The target was a regulatory protein from Alphaproteobacteria, possibly a single domain of it: MRMLKAGAVALIAVLPFAAHAEPYLLMAEEHGCYWCEKWNEEIAPIYPKTVEGRTAPLRRYDLHSETPDVVFERRVQYTPTFILVEDGKELGRIEGYPGEDFFWGLLTVMFQRAGIPLEEAS

The starting antibody Fv, numbered sequentially along each chain, was: VH: EVQLVQSGAEVKKPGASVKVSCKASGYTLTDHWMHWVRQAPGQGLEWIGGISPEYGVAFYRRKFQGRVTMTADTSTSTVYMELSSLRSEDTAVYYCARSPLPKPALDYWGQGTLVTVSS VL: DVQVTQSPSSLSASVGDRVTITCRSSESIDSKRAELILSWYLHKPGKAPQLLIYEGSTRASGVPDRFSGSGSGTDFTLTISSLQPEDFATYYCQQFDGSIITFGQGTKVEIK

Co-folded model of the target and the binder:
């Protein structure tokens, strides 16, 4: 007489899909960076309101004074550089800011190659 | 040594399309952006658009939007530019040129491809 | 769209002359690093353009010392300190605004 067996098995089968650590977009920046300023003017205000920004929230670090806890595939040398990070590892990067339309295009393909789905709200 | 070698000269009629190739050697194609620039007779340089071969993402000057397509084939280290609905004013020498990231400069250029559009 | 205007459209000079070409952007770039988006090219008939200066003042590899770039904001200058026979060509400035590349109309430098 164990009512828990039947119910527990069914519930456990549904529950194992808990998400792993949330990915984020890491921005390497520095003082006096013209293209960082352009990105902050054009993209930063809207980024958190987009499916991209909700999927991978923005984090920032100063290229010269900080060392983020991330395993990069190669040295980060340019600002701005945008690194898609999951579980402390680099999944892809965009070096430089090529303007709004080009940036969104690059970002979308980077997410796709990393296997991180972007689901639009209906 | 970095080289960009373009396909040969072409003569086209108005309304046709042309596809120019640019084969890169001496570096890994996906490490740099590639741009296309043209010069019509007696005119200055005019940027057409660019492509990231790593991601296959292209961006075009608005004037050419809808008539130009840029693609990259990383297996052959070749970038292509196709221009459709040709007009006589599209007669020009077409150049591919490489841009090192993140620098906004065109450091190596192809030899140029003359495209002549005449009735 | 940002426009870039060169001055003069053409000039005549002798070997050994100091030549100055100016490039003006239609939009002020207020960052102290504005020169990082401006480049200069040399173009001779029948040849591909050649990068001379990038980031406002940095000479490209193999470019002689007589070429120098300066300026900031909206005004940039290419200087050839002592013109040589191989320097007779058309010169273009180029601005890159992050996605759009804009060339000046060119400055033709002729002998005499």
């Amino acid at each position: 007489m164990r009512m828990l067996k039947a119910g527990a098995v069914a519930l456990i089968a549904v529950l194992p899909f808990a998400a792993h650590a949330e990915p984020y977009l890491l921005m390497a920046e520095e003082h006096g960076c013209y293209w960082c300023e352009k990105w902050n003017e054009e993209i930063a205000p809207i980024y958190p309101k987009t499916v991209e920004g909700r999927t991978a929230p923005l984090r920032r670090y100063d290229l010269h004074s900080e060392t983020p806890d991330v395993v990069f595939e190669r040295r980060v040398q340019y600002t701005p550089t945008f690194i898609l990070v999951e579980d402390g590892k680099e999944l892809g990067r965009i070096e430089g800011y090529p303007g709004e339309d080009f940036f969104w295009g690059l970002l979308t393909v980077m997410f796709q190659r990393a296997g991180i789905p972007l689901e639009e709200a209906s | 040594e970095v080289q960009l070698v373009q396909s040969g000269a072409e003569v086209k009629k108005p309304g046709a399309s042309v596809k120019v190739s640019c084969k890169a050697s001496g570096y890994t194609l996906t490490d740099h952006w590639m741009h296309w620039v043209r010069q019509a007779p007696g005119q200055g340089l005019e940027w057409i658009g660019g492509i990231s071969p790593e991601y296959g993402v292209a961006f075009y000057r608005r004037k050419f939007q809808g008539r130009v397509t840029m693609t990259a084939d990383t297996s052959t280290s070749t970038v292509y530019m196709e221009l459709s609905s040709l007009r006589s004013e599209d007669t020009a020498v077409y150049y591919c040129a490489r841009s090192p990231l993140p620098k906004p400069a065109l450091d190596y250029w192809g030899q140029g491809t003359l495209v002549t559009v005449s009735s | 769209d940002v426009q870039v205007t060169q001055s003069p459209s053409s000039l005549s000079a002798s070997v050994g002359d100091r030549v100055t070409i100016t490039c003006r952007s239609s939009e002020s770039i207020d960052s102290k690093r504005a020169e990082l988006i401006l480049s200069w090219y040399l173009h001779k008939p029948g040849k591909a353009p050649q990068l001379l200066i990038y980031e406002g003042s940095t000479r490209a590899s193999g470019v002689p010392d007589r070429f120098s770039g300066s300026g900031s904001g909206t005004d940039f200058t290419l200087t050839i300190s002592s013109l040589q026979p191989e320097d007779f060509a058309t010169y273009y400035c180029q601005q890159f605004d992050g996605s759009i590349i804009t060339f000046g109309q060119g400055t033709k430098v002729e002998i005499k």

Every structure and every effect on binding here was computed, not measured.

We began with heavy Trp33Phe + light Ile37Val. The tryptophan lay against the target's Pro98 and Phe102, and the isoleucine against its Tyr34 and Trp35. In the prediction, this variant looked like neither a better nor a worse binder than the start, which stayed in place. Valine kept both partners, while phenylalanine kept only Pro98, so a little trimming seemed tolerable.

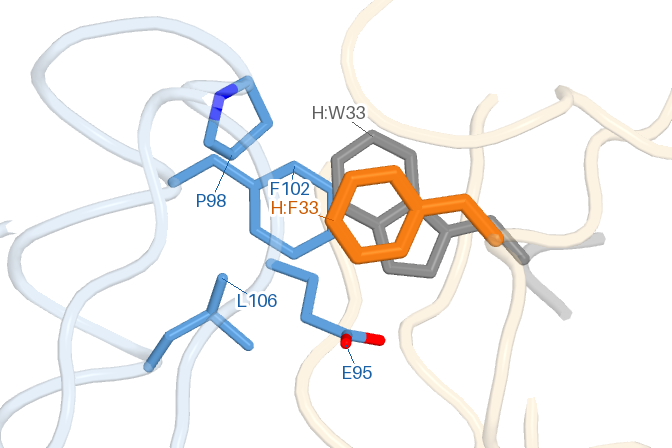
Heavy Trp33Phe, with the old side chain gray, the new one orange, and target Glu95, Pro98, Phe102 and Leu106 blue. In every panel, a dashed line is a polar contact in that particular model; some don't hold up in repeat predictions, and the text doesn't count them.

Next came heavy Val57Ile + Pro102Ile. The valine sat on a target helix, among Phe102, Gly105, Leu106 and Val109, and the proline met target Tyr78. The predicted effect on binding, judged against the start, was a large reduction. The complex could not be modelled reliably. Crowding at the helix or a loosened CDR-H3 was conceivable, but neither change was tested alone.

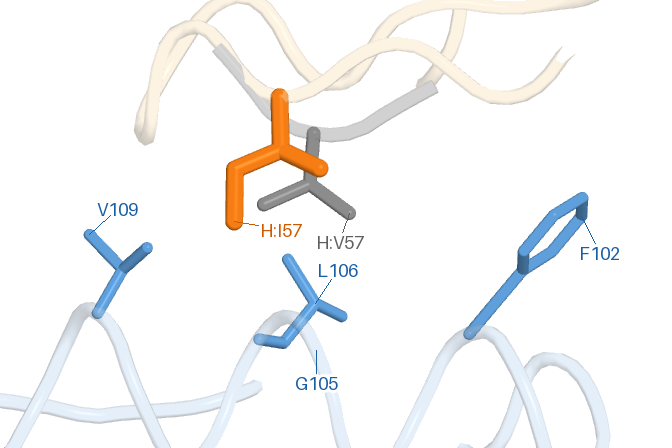
Heavy Val57Ile beside target Phe102, Gly105, Leu106 and Val109.

Heavy Ser52Gly + Phe59Leu altered two CDR-H2 residues that touched target Phe102, with the phenylalanine also reaching Asp101. Relative to the start, the pair was predicted to be highly unfavorable for binding. No trustworthy placement emerged. Both changes removed material around target Phe102, which may have left that ring poorly enclosed.

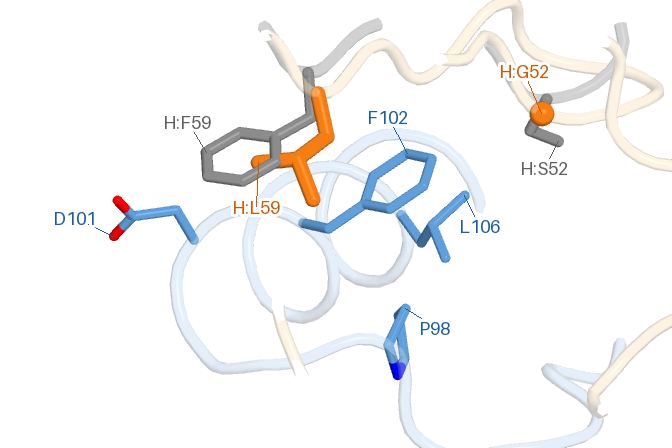
Heavy Ser52Gly + Phe59Leu, laid onto the earlier pose, with target Pro98, Asp101, Phe102 and Leu106.

In CDR-L1, light Ile29Trp + Ser31Val replaced an isoleucine resting on target Tyr34 and a serine with no lasting partner. This variant was expected to bind about as well as the start, and was not kept. Neither new side chain held on to the target, suggesting that the isoleucine's contact was dispensable.

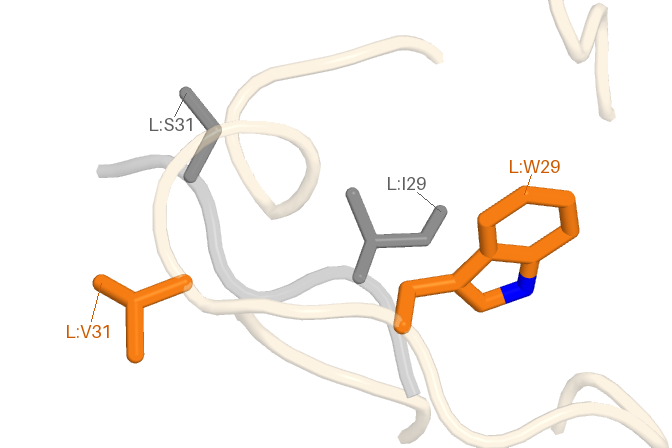
Light Ile29Trp + Ser31Val, with the old binder laid onto the new pose and no target residue close enough to draw.

Light Arg33Leu + Ile37His changed the same loop, where the arginine touched target Gly32 and Tyr34 and the isoleucine touched Tyr34 and Trp35. With these installed, the antibody was predicted to be a far poorer binder than the start. Its position on the target was uncertain. A polar histidine may have suited the aromatic patch badly, though losing the arginine could also have mattered.

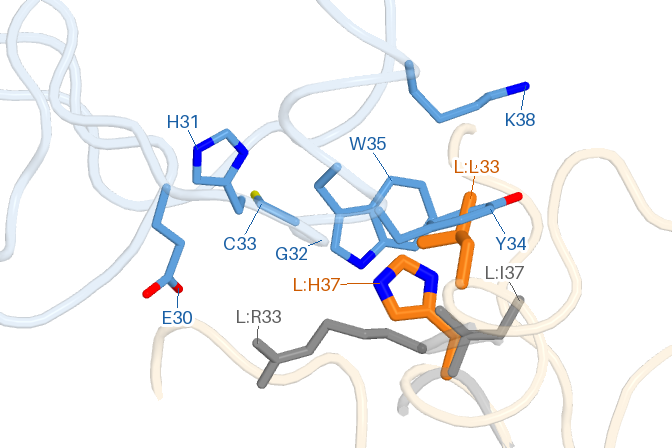
Light Arg33Leu + Ile37His, laid onto the earlier pose, near target Gly32, Tyr34 and Trp35.

Heavy Ser52Tyr + Phe59Met returned to the serine and phenylalanine that flanked target Phe102. The computed verdict, against the start, was an impaired binder. There was no dependable structure from which to read contacts. Tyrosine might have been too bulky for the serine's place, but this design could not separate the two changes.

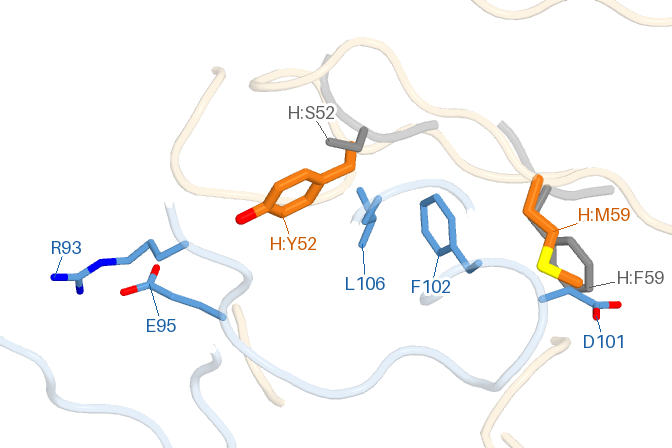
Heavy Ser52Tyr + Phe59Met with target Arg93, Glu95, Asp101, Phe102 and Leu106.

Heavy Phe59Met then came alone, replacing the ring that lay against target Asp101 and Phe102. In the prediction, it looked like a worse binder than the start. Again the binding geometry was unresolved, but this change was enough to do harm by itself. A flexible methionine probably could not stand in for a flat ring against an aromatic partner.

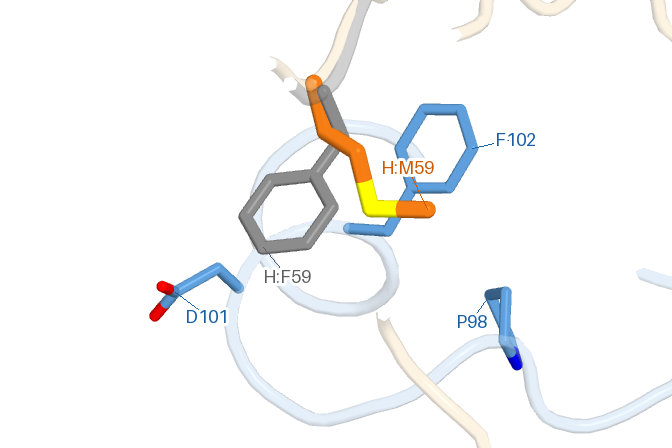
Heavy Phe59Met beside target Pro98, Asp101 and Phe102.

Heavy Trp33Tyr exchanged the CDR-H1 ring that met target Pro98 and Phe102. The predicted effect on binding, judged against the start, was an improvement, and this became the best design so far. Tyrosine kept both contacts, whereas the earlier phenylalanine had lost one. Perhaps a smaller ring tipped with a hydroxyl fitted best, although the unchanged partners did not explain the gain over tryptophan.

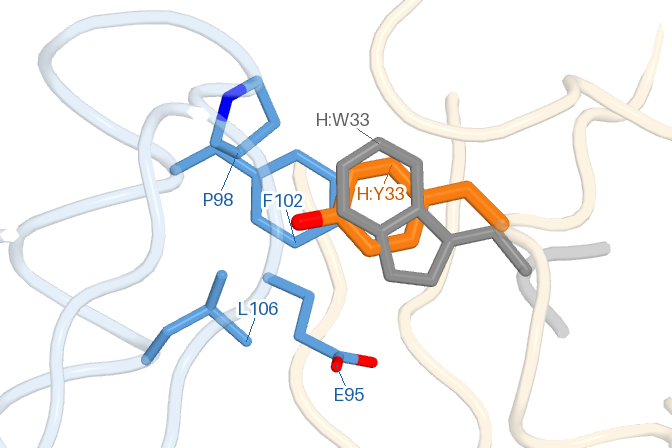
Heavy Trp33Tyr among target Glu95, Pro98, Phe102 and Leu106.

On that background came light Arg33Lys. Here the arginine leaned on target Tyr34 and formed a salt bridge with Glu37. The change was computed to be neutral for binding, and arginine stayed. Lysine made no persistent contact, while light Phe96 picked up target Pro98. Either the salt bridge was worth little or the new contact offset its loss.

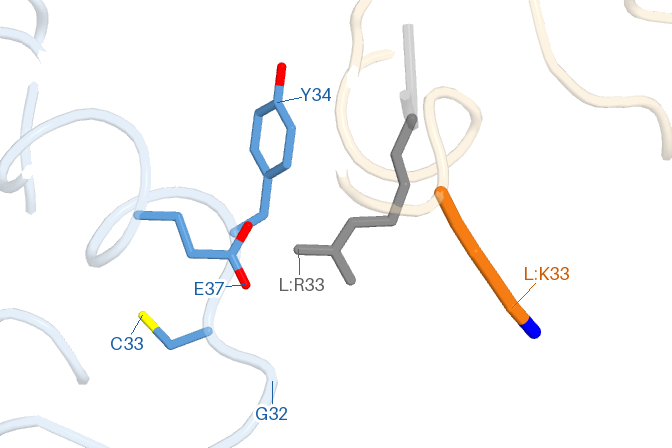
Light Arg33Lys near target Gly32, Cys33, Tyr34 and Glu37.

Heavy Leu101Lys + Pro102Thr took us to CDR-H3. The leucine lay against target Glu95, and the proline now only grazed Trp35, Thr79 and Gly96. This variant was expected to bind much more tightly than the best design so far, and both changes were carried forward. Lysine stayed against Glu95, and threonine settled on target Tyr78. A positive side chain plausibly suited the acidic neighbor, though no salt bridge appeared, and replacing proline may have let the loop adjust. The credit belonged to the pair.

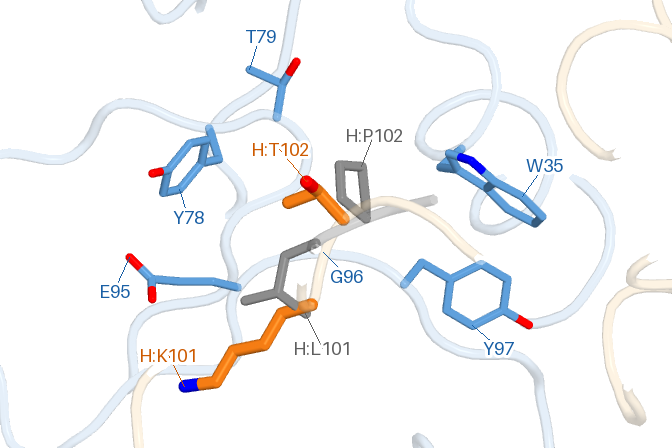
Heavy Leu101Lys + Pro102Thr with target Trp35, Tyr78, Thr79, Glu95 and Gly96.

Light Arg33His + Ile37Trp followed. The arginine by now made a hydrogen bond to the backbone of target Gly32, and the isoleucine still met Tyr34 and Trp35. With both installed, the antibody was predicted to be far inferior to the best design so far. Histidine lost steady contact, tryptophan kept both aromatic partners, and light Asp30 reached Tyr34. The missing hydrogen bond or a loop displaced by tryptophan's bulk could have been responsible.

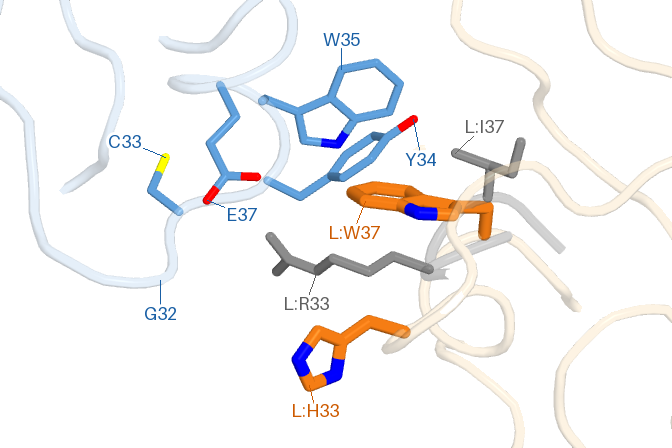
Light Arg33His + Ile37Trp beside target Gly32, Tyr34, Trp35 and Glu37.

Heavy Tyr55Asn changed a CDR-H2 residue that lay across target Leu106, Val109, Met110 and Arg113. It also hydrogen-bonded to the backbone of target Arg93 and, through its own backbone, to Arg113. Against the best design so far, the computed verdict was a severely impaired binder. Asparagine retained only Val109, and was probably too short and polar to cover the helix while reaching the neighboring strand.

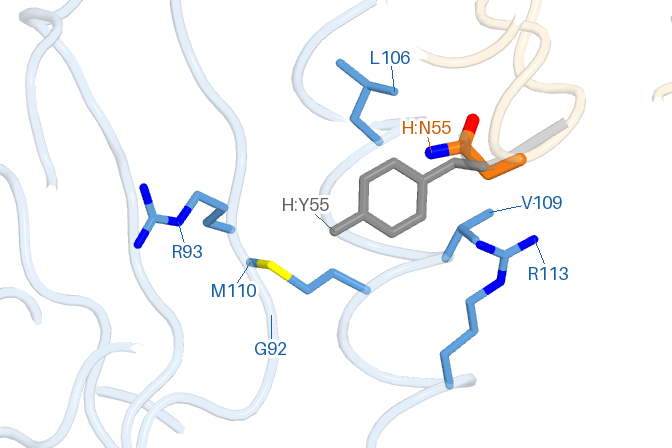
Heavy Tyr55Asn with target Arg93, Leu106, Val109, Met110 and Arg113.

Heavy Ala105Leu enlarged a CDR-H3 residue that had no regular contact with the target. As modelled, it looked no better and no worse a binder than the best design so far, so alanine remained. Leucine found no partner either, presumably because the target was out of reach.

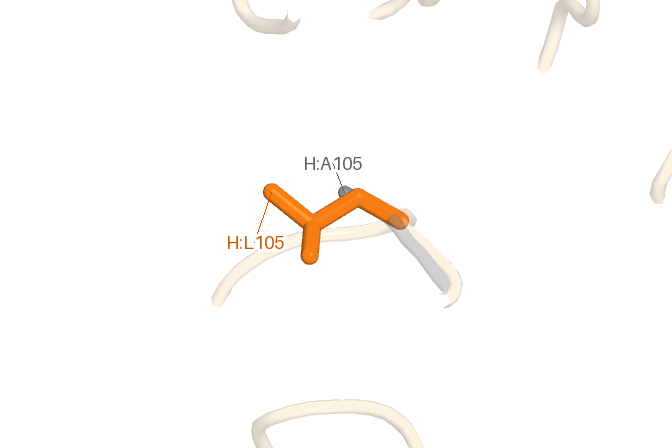
Heavy Ala105Leu, with no target residue near enough to show.

In CDR-L3, light Gly98Asp + Ile101Tyr replaced a glycine that brushed target Pro98, Gly99 and Glu100, and an isoleucine with no stable contact. The predicted effect on binding, judged against the best design so far, was an improvement, and both were kept. Aspartate hydrogen-bonded to the backbone of Glu100, and light Ser99 to that of Pro98. The tyrosine did not engage the target, and light Ile37 lost target Tyr34. The new bonds may have outweighed placing a negative charge near target Glu42, Glu100 and Asp101, though the tyrosine could have helped indirectly.

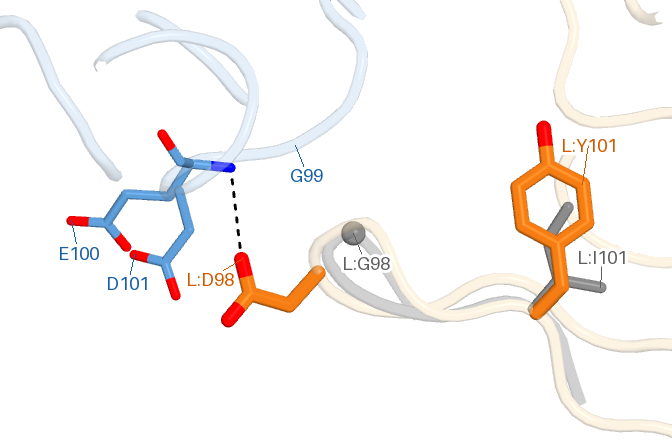
Light Gly98Asp + Ile101Tyr near target Gly99, Glu100 and Asp101.

Light Ser31Tyr put a ring where the CDR-L1 serine had no consistent partner. This variant was expected to bind about as well as the best design so far, and was not retained. The tyrosine only skimmed target Lys38, apparently too lightly to matter.

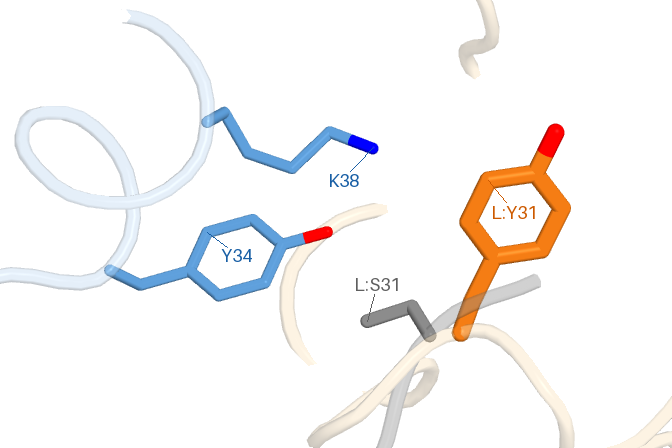
Light Ser31Tyr beside target Tyr34 and Lys38.

The best design overall combined heavy Trp33Tyr + Leu101Lys + Pro102Thr with light Gly98Asp + Ile101Tyr. It was predicted to bind far better than the start, and its interface was modelled with confidence.

Its sequence was: VH: EVQLVQSGAEVKKPGASVKVSCKASGYTLTDHYMHWVRQAPGQGLEWIGGISPEYGVAFYRRKFQGRVTMTADTSTSTVYMELSSLRSEDTAVYYCARSPKTKPALDYWGQGTLVTVSS VL: DVQVTQSPSSLSASVGDRVTITCRSSESIDSKRAELILSWYLHKPGKAPQLLIYEGSTRASGVPDRFSGSGSGTDFTLTISSLQPEDFATYYCQQFDDSIYTFGQGTKVEIK

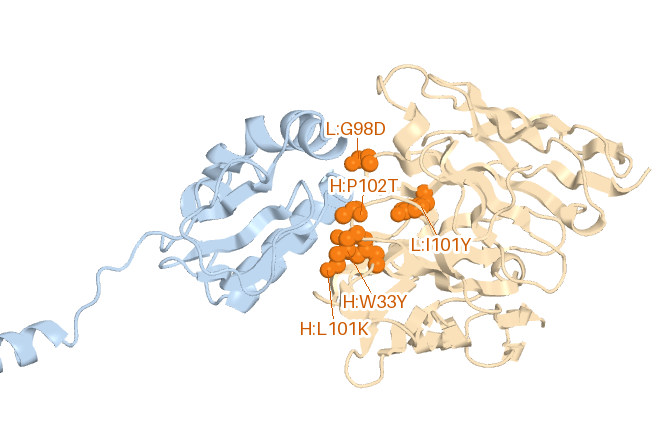
The whole final complex, with the target pale blue, the binder pale orange, and side chains that differ from the start as orange spheres.

So what did this target want? The predictions favored a close, largely aromatic cover over its Pro98 and the helix running through Phe102 to Arg113. On the heavy chain, that meant tyrosines at 33 and 55 and phenylalanine at 59, with compact Ser52 and Val57 alongside. They also favored heavy Lys101 and Thr102 together, facing target Glu95 and Tyr78.

On the light chain, the favored design met target Tyr34 with Arg33 and Leu36, and target Trp35 with hydrophobic Ile37 and Phe96, helped by heavy Pro104. Light Asp98 and Ser99 supplied hydrogen bonds to the target's backbone at Glu100 and Pro98.

The predictions argued most directly against giving up the rings at heavy 55 and 59. From paired changes only, they also disfavored glycine or tyrosine at heavy 52, isoleucines at heavy 57 and 102, and histidine or tryptophan at light 37 when light Arg33 was replaced too. Extra bulk at light 29, light 31 or heavy 105, where it found little or nothing to touch, brought no predicted gain.